# A Helical Minibinder on a Bacterial Sigma Factor: Side Chains and Their Surroundings

The target is a bacterial RNA polymerase sigma factor, a protein that directs the polymerase to promoters. The sequence used here may be only one domain of it.

Target sequence: MEHDDREKDSDLIRLVKGGRREAFRPLVERYWARIKSLARRVVKIPELVEDICQETFLRAFEKIASFDLNREFAPWISKIAINLIGEHFRKAGQRLLLVPLDERLFSNSFPGPSEEVMGRMFVDECLERLPVGYRITFVLRHGMMFSYEEIAQVLDEPIGTVKVNLYRSRELIRNFLIRSQGEKASEGVK

The binder is a 65-residue minibinder built from helices. Helices 1 and 2 face the target.

Starting binder sequence: MSEEEMDELLTEVFQFNDKAREDNEELRKEIFELLARYFKAVDTDPEEADKLRDKIKNKIKEYRQ

Computed backbone of the complex, before any changes:
């Protein structure tokens, strides 16, 4: 660990703050795929996903002078990406619901799988069926491997809300998976 | 069954799905079926759930090697 040849995020950020703009390139290379993975799970138009990624890093570069070196870079840049995604939804006349308004948003009233899609891309299919706020929370936890505290800061939500949203997202996924297996089991297995 | 164990398993499955989705559809299907069995067992048969969780993790580990 202490013998890692790659520079730490904090060291690169220190160089950028000091005027060495080229030190930002390793940060872009380090985080591009992670930010793109987050964005594509919410925004389905590939060109818009690329635009969000580019703007995320442009804003990160513009704001990096004020970055607190005692904080982790990954949650910080993820928050910039989430804010940009929210701007996109507002411009389209939609609202990005990061916190469920009531129990109806928790309801799994969508139809179960009508095909064998689950055997091919089960995690992505399950994610597509989650309300967007639950989906983002799930991706931050399991895709970005953020702590509950980091997710709370990224989403500007209480940590208790993060825990409830994760619990509810897992229950929806559990119910979806159990329903799809029940349909396979009824196919005539004795 | 602890929330921490389920949380770790979901992270392993999510990371596997993101990295390996083009390589082996049969392994994905197998892990999906084991995960569904895990969710059926998690509240009613903790020993079976533990065995299923370990089996999923081992299959992912061996694929990545």
């Amino acid at each position: 660990m202490e013998h890692d040849d790659r520079e730490k995020d904090s060291d690169l950020i220190r160089l950028v703050k000091g005027g060495r703009r080229e030190a930002f390139r390793p940060l872009v290379e380090r985080y591009w795929a992670r930010i793109k993975s987050l964005a594509r799970r919410v925004v389905k138009i590939p060109e818009l996903v690329e635009d969000i990624c580019q703007e995320t890093f442009l804003r990160a570069f513009e704001k990096i002078a004020s970055f607190d070196l005692n904080r982790e870079f990954a949650p910080w840049i993820s928050k910039i990406a989430i804010n940009l995604i929210g701007e996109h939804f507002r411009k389209a006349g939609q609202r990005l619901l990061l916190v469920p308004l009531d129990e109806r948003l928790f309801s799994n009233s969508f139809p179960g799988p009508s095909e064998e899609v689950m055997g091919r891309m089960f995690v992505d299919e399950c994610l597509e069926r989650l309300p967007v706020g639950y989906r983002i929370t799930f991706v931050l936890r399991h895709g970005m491997m953020f702590s509950y505290e980091e997710i709370a800061q990224v989403l500007d939500e209480p940590i208790g809300t993060v825990k409830v949203n994760l619990y509810r997202s897992r229950e929806l996924i559990r119910n979806f998976l159990i329903r799809s297996q029940g349909e396979k089991a009824s196919e005539g297995v004795k | 069954m602890s929330e921490e164990e389920m949380d770790e398993l979901l992270t392993e499955v999510f990371q596997f799905n993101d990295k390996a989705r083009e390589d082996n559809e049969e392994l994905r299907k197998e892990i999906f079926e084991l995960l569904a069995r895990y969710f059926k067992a998690v509240d009613t048969d903790p020993e079976e759930a533990d065995k299923l969780r370990d089996k999923i993790k081992n299959k992912i580990k061996e694929y990545r090697q």

Every structure and every binding outcome below is computed, and none has been measured.

The site is mostly helical. Its greasy part includes the target's Phe122, Val123, Leu127, Phe138, Leu177 and Ile178. Around this lie target arginines, among them Arg41, Arg141, Arg170 and Arg174, while His142, Gly143 and Met145 offer a more mixed surface. In the starting model, binder Phe14 sits in the greasy part, Asp7 and Asp18 pair with arginines, and Thr11 and Gln15 hydrogen-bond around His142.

Each trial is compared with the current lead, which is the best design so far.

## Trial 1: Met6 to Thr and Phe39 to Met

For this double variant, binding to the target probably improves, and it becomes the current lead with both edits. On helix 1, Met6 only grazes the target's Arg170, and Thr6 has no steady contact. On helix 2, Phe39 lies against Arg174, Leu177 and Ile178, and its backbone hydrogen-bonds to Arg174; Met39 keeps only the packing on Arg174. Binder Leu10 gains Phe138 and Leu35 gains Phe122, but the contacts do not clearly explain the gain.

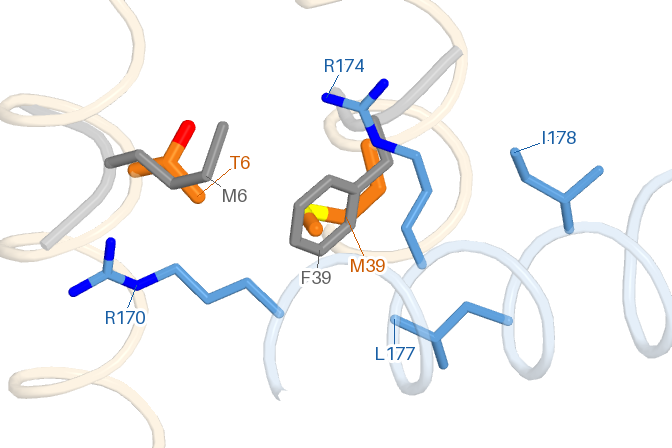
Met6 to Thr and Phe39 to Met, with the old side chains gray, the new ones orange and target residues Arg170, Arg174, Leu177 and Ile178 blue. Each close-up shows one of several predicted models, with close polar atoms joined by dashes; some don't hold up in repeat predictions, and the text doesn't count them.

## Trial 2: Phe14 to Tyr, Lys29 to Leu and Glu33 to Tyr

If these three edits are made, binding is likely to be comparable, so the current lead stays. Phe14, on helix 1, is surrounded by target Val123, Leu127, Phe138, Val139, His142 and Gly143, and also touches Arg41. Tyr14 keeps nearly all of this and hydrogen-bonds to Arg41. Lys29 and Glu33, on helix 2, make only light contacts before and after. The likely reason is that tyrosine remains aromatic and still suits the greasy pocket.

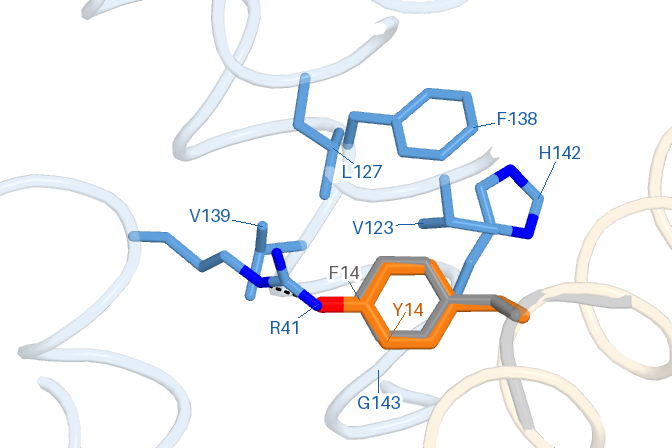
Phe14 to Tyr, shown with target residues Arg41, Val123, Leu127, Phe138, Val139, His142 and Gly143.

## Trial 3: Asp7 to Ser, Leu35 to Arg and Asp43 to Glu

Set against the current lead, this variant is predicted to be a much weaker binder, and it is dropped. In the lead, Asp7 on helix 1 forms salt bridges with target Arg141 and Arg170, Leu35 on helix 2 packs on Phe122 and Leu177, and Asp43 in the following loop pairs with Arg174. The variant is not placed reliably enough to read its new contacts. One plausible cause is the charged Arg35 facing greasy residues, but the trial cannot separate it from the loss of charge at position 7.

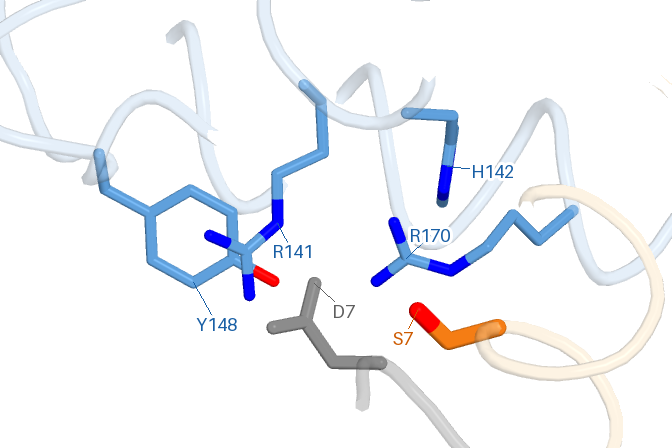
Asp7 to Ser, shown with target residues Arg141, His142, Tyr148 and Arg170.

## Trial 4: Thr11 to Asn, Asn17 to Met and Asp43 to Tyr

Introduced together, these edits are predicted to impair binding severely, and the current lead stands. Thr11, on helix 1, hydrogen-bonds to target His142 through both side chain and backbone; Asn11 keeps a side-chain bond but loses the backbone one. Met17 still packs on Val123, as Asn17 did. At position 43, a salt bridge with Arg174 gives way to packing. Phe14 also loses Leu127 and Val139. Losing the negative charge beside Arg174 may contribute, though no single edit is isolated.

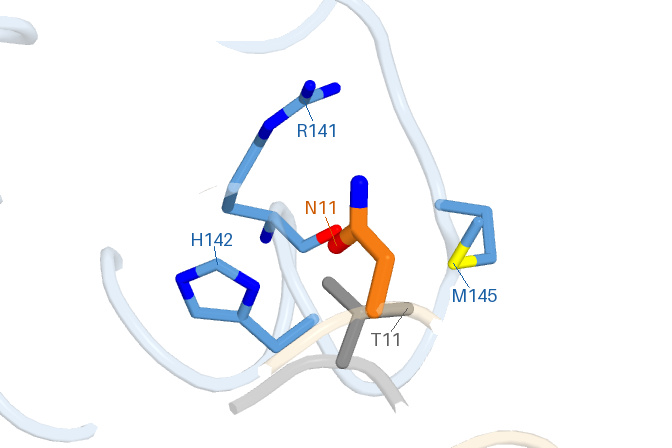
Thr11 to Asn, shown with target residues Arg141, His142 and Met145.

## Trial 5: Asp7 to Gln, Arg28 to Glu and Phe32 to Ile

Annotation for this variant: strongly affinity-reducing, as predicted. The lead is unchanged. Asp7 again starts from its salt bridges with target Arg141 and Arg170. Arg28, early in helix 2, lightly touches Gly119 and Arg120, and Phe32 packs on Phe122 and Leu177. No trustworthy placement emerges for the variant. Glutamine is polar but uncharged, so it cannot replace aspartate's salt bridges, which may be part of the loss.

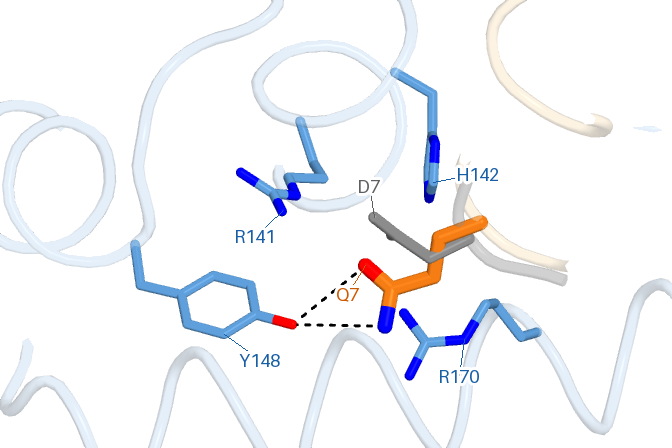
Asp7 to Gln, shown with target residues Arg141, His142, Tyr148 and Arg170.

## Trial 6: Phe14 to Tyr and Met39 to Phe

Once these edits are made, the binder is expected to grip the target about as tightly as the current lead does, so neither is carried forward. Tyr14 again hydrogen-bonds to target Arg41 and keeps most of its greasy neighbors, though not Val139. Phe39 regains Leu177 while staying on Arg174. Binder Glu3 gains a salt bridge with Arg170, while Glu25 leaves Arg120. Both positions appear to accept either of the large, mostly greasy side chains tried so far.

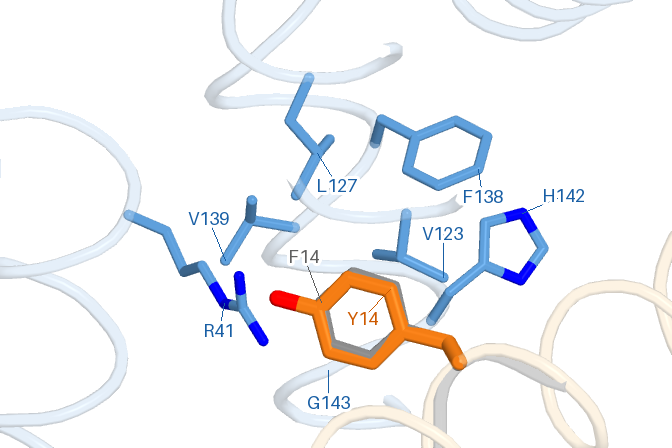
Phe14 to Tyr, shown with target residues Arg41, Val123, Leu127, Phe138, Val139, His142 and Gly143.

## Trial 7: Thr11 to Phe and Asp18 to Tyr

For this variant, binding probably deteriorates by a large margin, and the lead remains. Thr11 loses both hydrogen bonds to target His142; Phe11 packs on His142 and Met145 instead. Asp18, farther along helix 1, exchanges its salt bridge with Arg41 for packing. Phe14 loses its contact with Arg41, and Leu10 leaves Phe138. Phenylalanine's side chain cannot hydrogen-bond as threonine's does, a likely contributor, although Asp18 changes too.

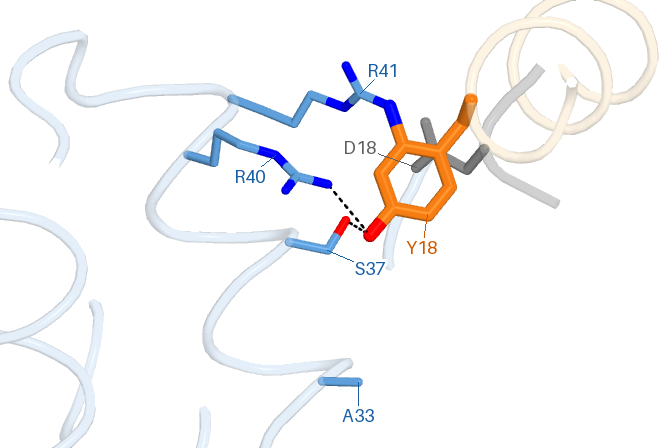
Asp18 to Tyr, shown with target residues Ala33, Ser37, Arg40 and Arg41.

## Trial 8: Phe14 to Tyr and Asn17 to Phe

If both edits are made, binding is likely to be better, and the current lead now carries Tyr14 and Phe17. Tyr14 keeps its greasy contacts but loses Arg41. Asn17, one turn along helix 1, touches only target Val123, whereas Phe17 reaches Met121, Phe122 and Val123. The larger, greasy ring probably suits these neighbors better than polar asparagine.

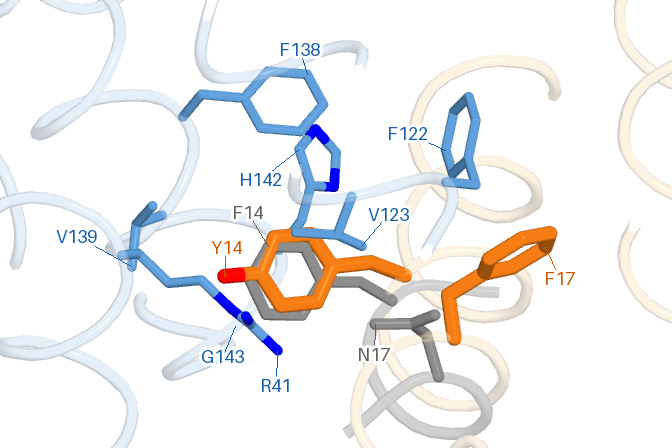
Phe14 to Tyr and Asn17 to Phe, shown with target residues Arg41, Phe122, Val123, Phe138, Val139, His142 and Gly143.

## Trial 9: Phe17 to Asn, Arg37 to Glu and Asn58 to Gln

Set against the current lead, this variant is predicted to be a weaker binder, and Phe17 stays. Asn17 retains only target Val123, giving up Met121 and Phe122. Glu37, on helix 2, gains a hydrogen bond to Gln181, while position 58, on helix 3, has no steady contact either way. Lost greasy contact at position 17 is the likeliest reason, though three edits came together.

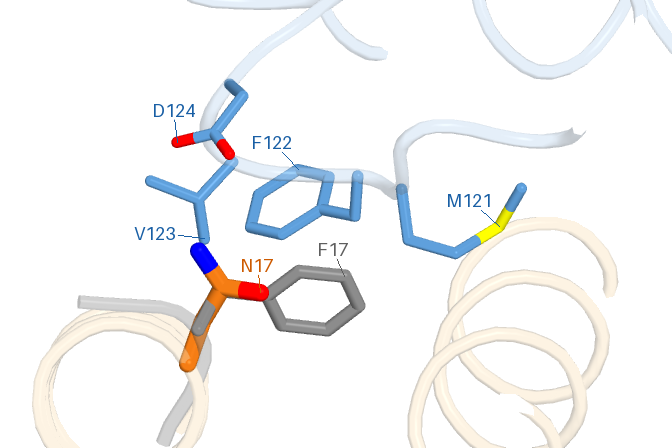
Phe17 to Asn, shown with target residues Met121, Phe122, Val123 and Asp124.

## Trial 10: Asp18 to Ser, Phe32 to Ala and Ala36 to Val

Introduced together, these edits are predicted to improve binding, and all three join the current lead. Asp18 had bonded to target Ser37 and Arg41; Ser18 barely reaches Arg41. On helix 2, Phe32 covered Phe122, Phe176, Leu177 and Ser180, while Ala32 touches Met118 and Phe122. Val36 keeps Ala36's contacts with Leu177 and Gln181. With so many contacts lost, the model does not show why the trio does better.

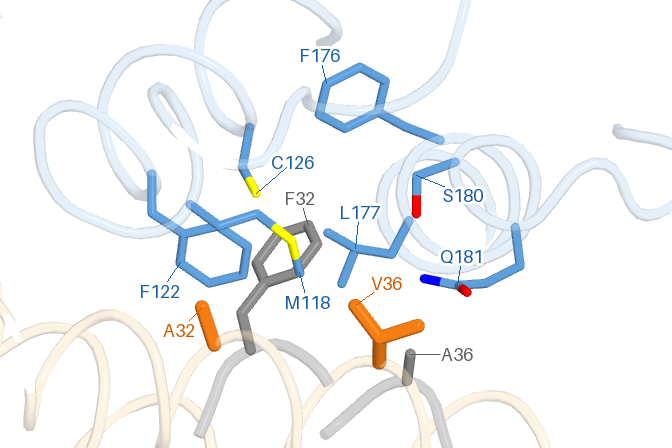
Phe32 to Ala and Ala36 to Val, shown with target residues Met118, Phe122, Cys126, Phe176, Leu177, Ser180 and Gln181.

## Trial 11: Ala32 to Ile and Leu35 to Ile

Annotation for this pair: affinity-reducing, as predicted, so Ala32 and Leu35 remain. Ile32 keeps target Phe122 but loses Met118. Leu35 packs on Phe122, while Ile35 only brushes Phe122 and Leu177. Nearby, Lys29 leaves Gly119 and Val36 leaves Leu177. Isoleucine is bulkier than alanine, which may disturb the fit here, but position 35 changes as well.

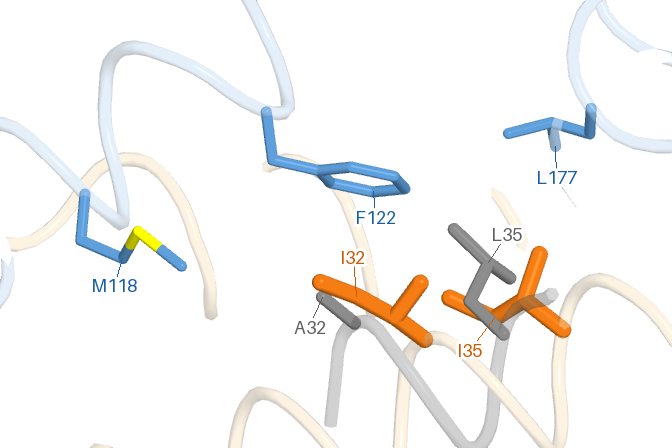
Ala32 to Ile and Leu35 to Ile, shown with target residues Met118, Phe122 and Leu177.

## Trial 12: Glu3 to Phe, Asp7 to Tyr and Arg28 to Thr

Once these edits are made, the binder is expected to grip the target far more loosely than the current lead does, and none is kept. Glu3 had packed on target Tyr167, Asp7 had paired with Arg141 and Arg170, and Arg28's side chain had hydrogen-bonded to the backbone of Gly119. The variant's own contacts cannot be read with confidence. The lost negative charge at position 7 is a plausible contributor.

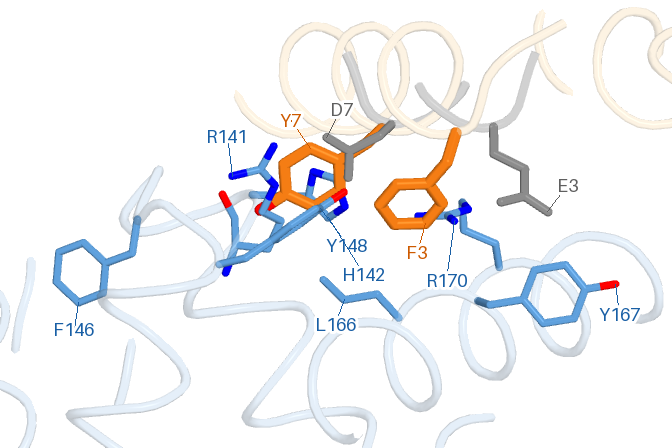
Glu3 to Phe and Asp7 to Tyr, with the variant laid onto the earlier design's pose, near target residues Arg141, His142, Phe146, Tyr148, Leu166, Tyr167 and Arg170.

## Trial 13: Glu3 to Thr and Gln15 to Asn

For this variant, binding probably deteriorates, and the lead holds. Thr3 loses target Tyr167 and only skims Arg170. Gln15, on helix 1, hydrogen-bonds to the backbone of His142 and Gly143 and packs on Met145; Asn15 keeps only the His142 bond. Asparagine's shorter side chain may explain the reduced reach, though position 3 could also matter.

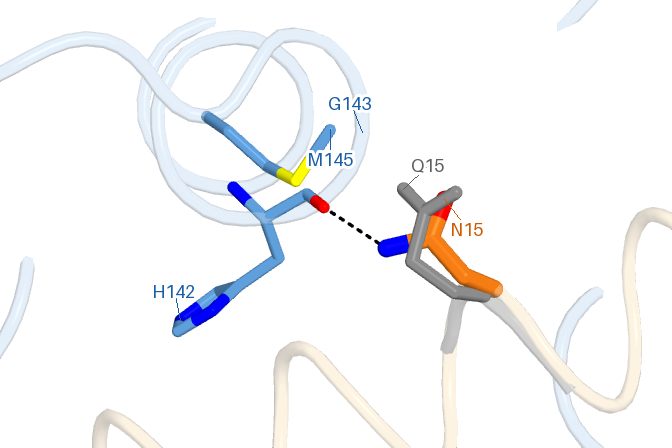
Gln15 to Asn, shown with target residues His142, Gly143 and Met145.

## Trial 14: Tyr14 to Phe and Lys29 to Leu

If these edits are made, binding is likely to be poorer, so Tyr14 and Lys29 stay. Phe14 keeps all of Tyr14's target contacts and adds Arg41. Leu29 keeps Gly119 and adds Met118, while Glu22 gains a salt bridge with Arg120. Nothing in these contacts accounts for the decline.

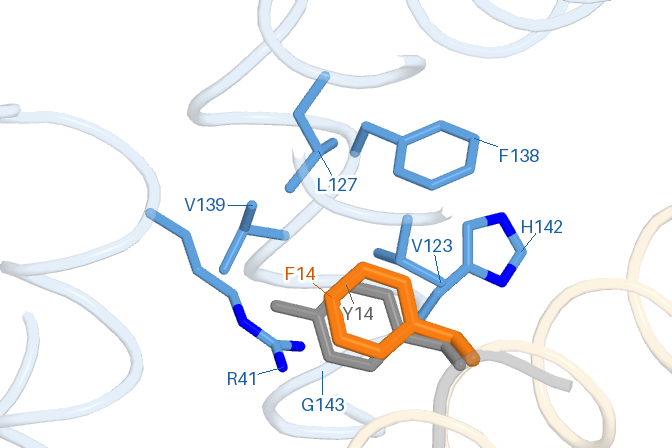
Tyr14 to Phe, shown with target residues Arg41, Val123, Leu127, Phe138, Val139, His142 and Gly143.

## Trial 15: Tyr14 to Phe and Arg28 to Ala

Set against the current lead, this variant is predicted to be an equivalent binder, and the lead is retained. Phe14 loses only target Gly143. Ala28 gives up Arg28's hydrogen bond to the backbone of Gly119 but packs on Gly119 and Arg120. Glu25 gains a hydrogen bond to Arg120's backbone, which may offset the loss.

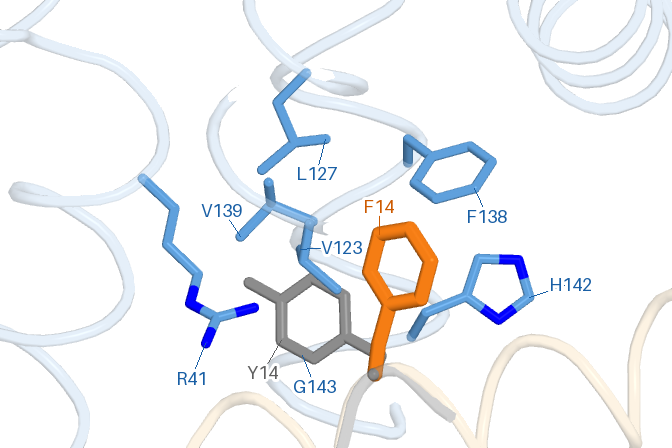
Tyr14 to Phe, shown with target residues Arg41, Val123, Leu127, Phe138, Val139, His142 and Gly143.

## The Final Design

The overall best is the lead set in trial 10, carrying Thr6, Tyr14, Phe17, Ser18, Ala32, Val36 and Met39. It is predicted to bind far better than the starting design.

Final binder sequence: MSEEETDELLTEVYQFFSKAREDNEELRKEIAELLVRYMKAVDTDPEEADKLRDKIKNKIKEYRQ

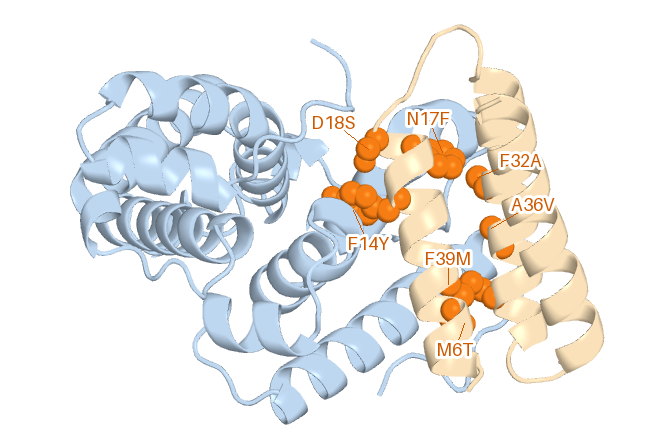
The whole final complex, with the target pale blue, the binder pale orange and the side chains that differ from the start as orange spheres.

## What This Target Wants from a Binder

The predictions favor a negative charge at position 7, facing target Arg141 and Arg170. Serine, glutamine and tyrosine there all belong to variants with large predicted losses, though always alongside other edits. Thr11 also looks worth keeping for its bonds to His142: asparagine and phenylalanine both fare badly, again in company. Gln15 seems preferable to the shorter asparagine, with similar doubt.

Position 14 wants a large aromatic side chain among Val123, Leu127 and Phe138, and phenylalanine and tyrosine seem nearly interchangeable. Position 17 favors phenylalanine against Phe122 and Val123; adding it accompanies a gain, and removing it a loss.

On helix 2, the predictions favor a greasy residue at 35, with leucine the safest choice and arginine a risk. Small alanine at 32 looks better than isoleucine in the later lead, but its own effect is not isolated. Position 39 accepts methionine or phenylalanine. Arg28 may be replaceable by alanine, while the evidence on Lys29 to Leu is mixed.

The salt bridge from Asp18 to Arg41 appears dispensable, since Ser18 sits in the best design. The broader lesson is to match charge to the arginines and greasy surface to the Phe122 region, and not to judge an edit by its number of contacts alone.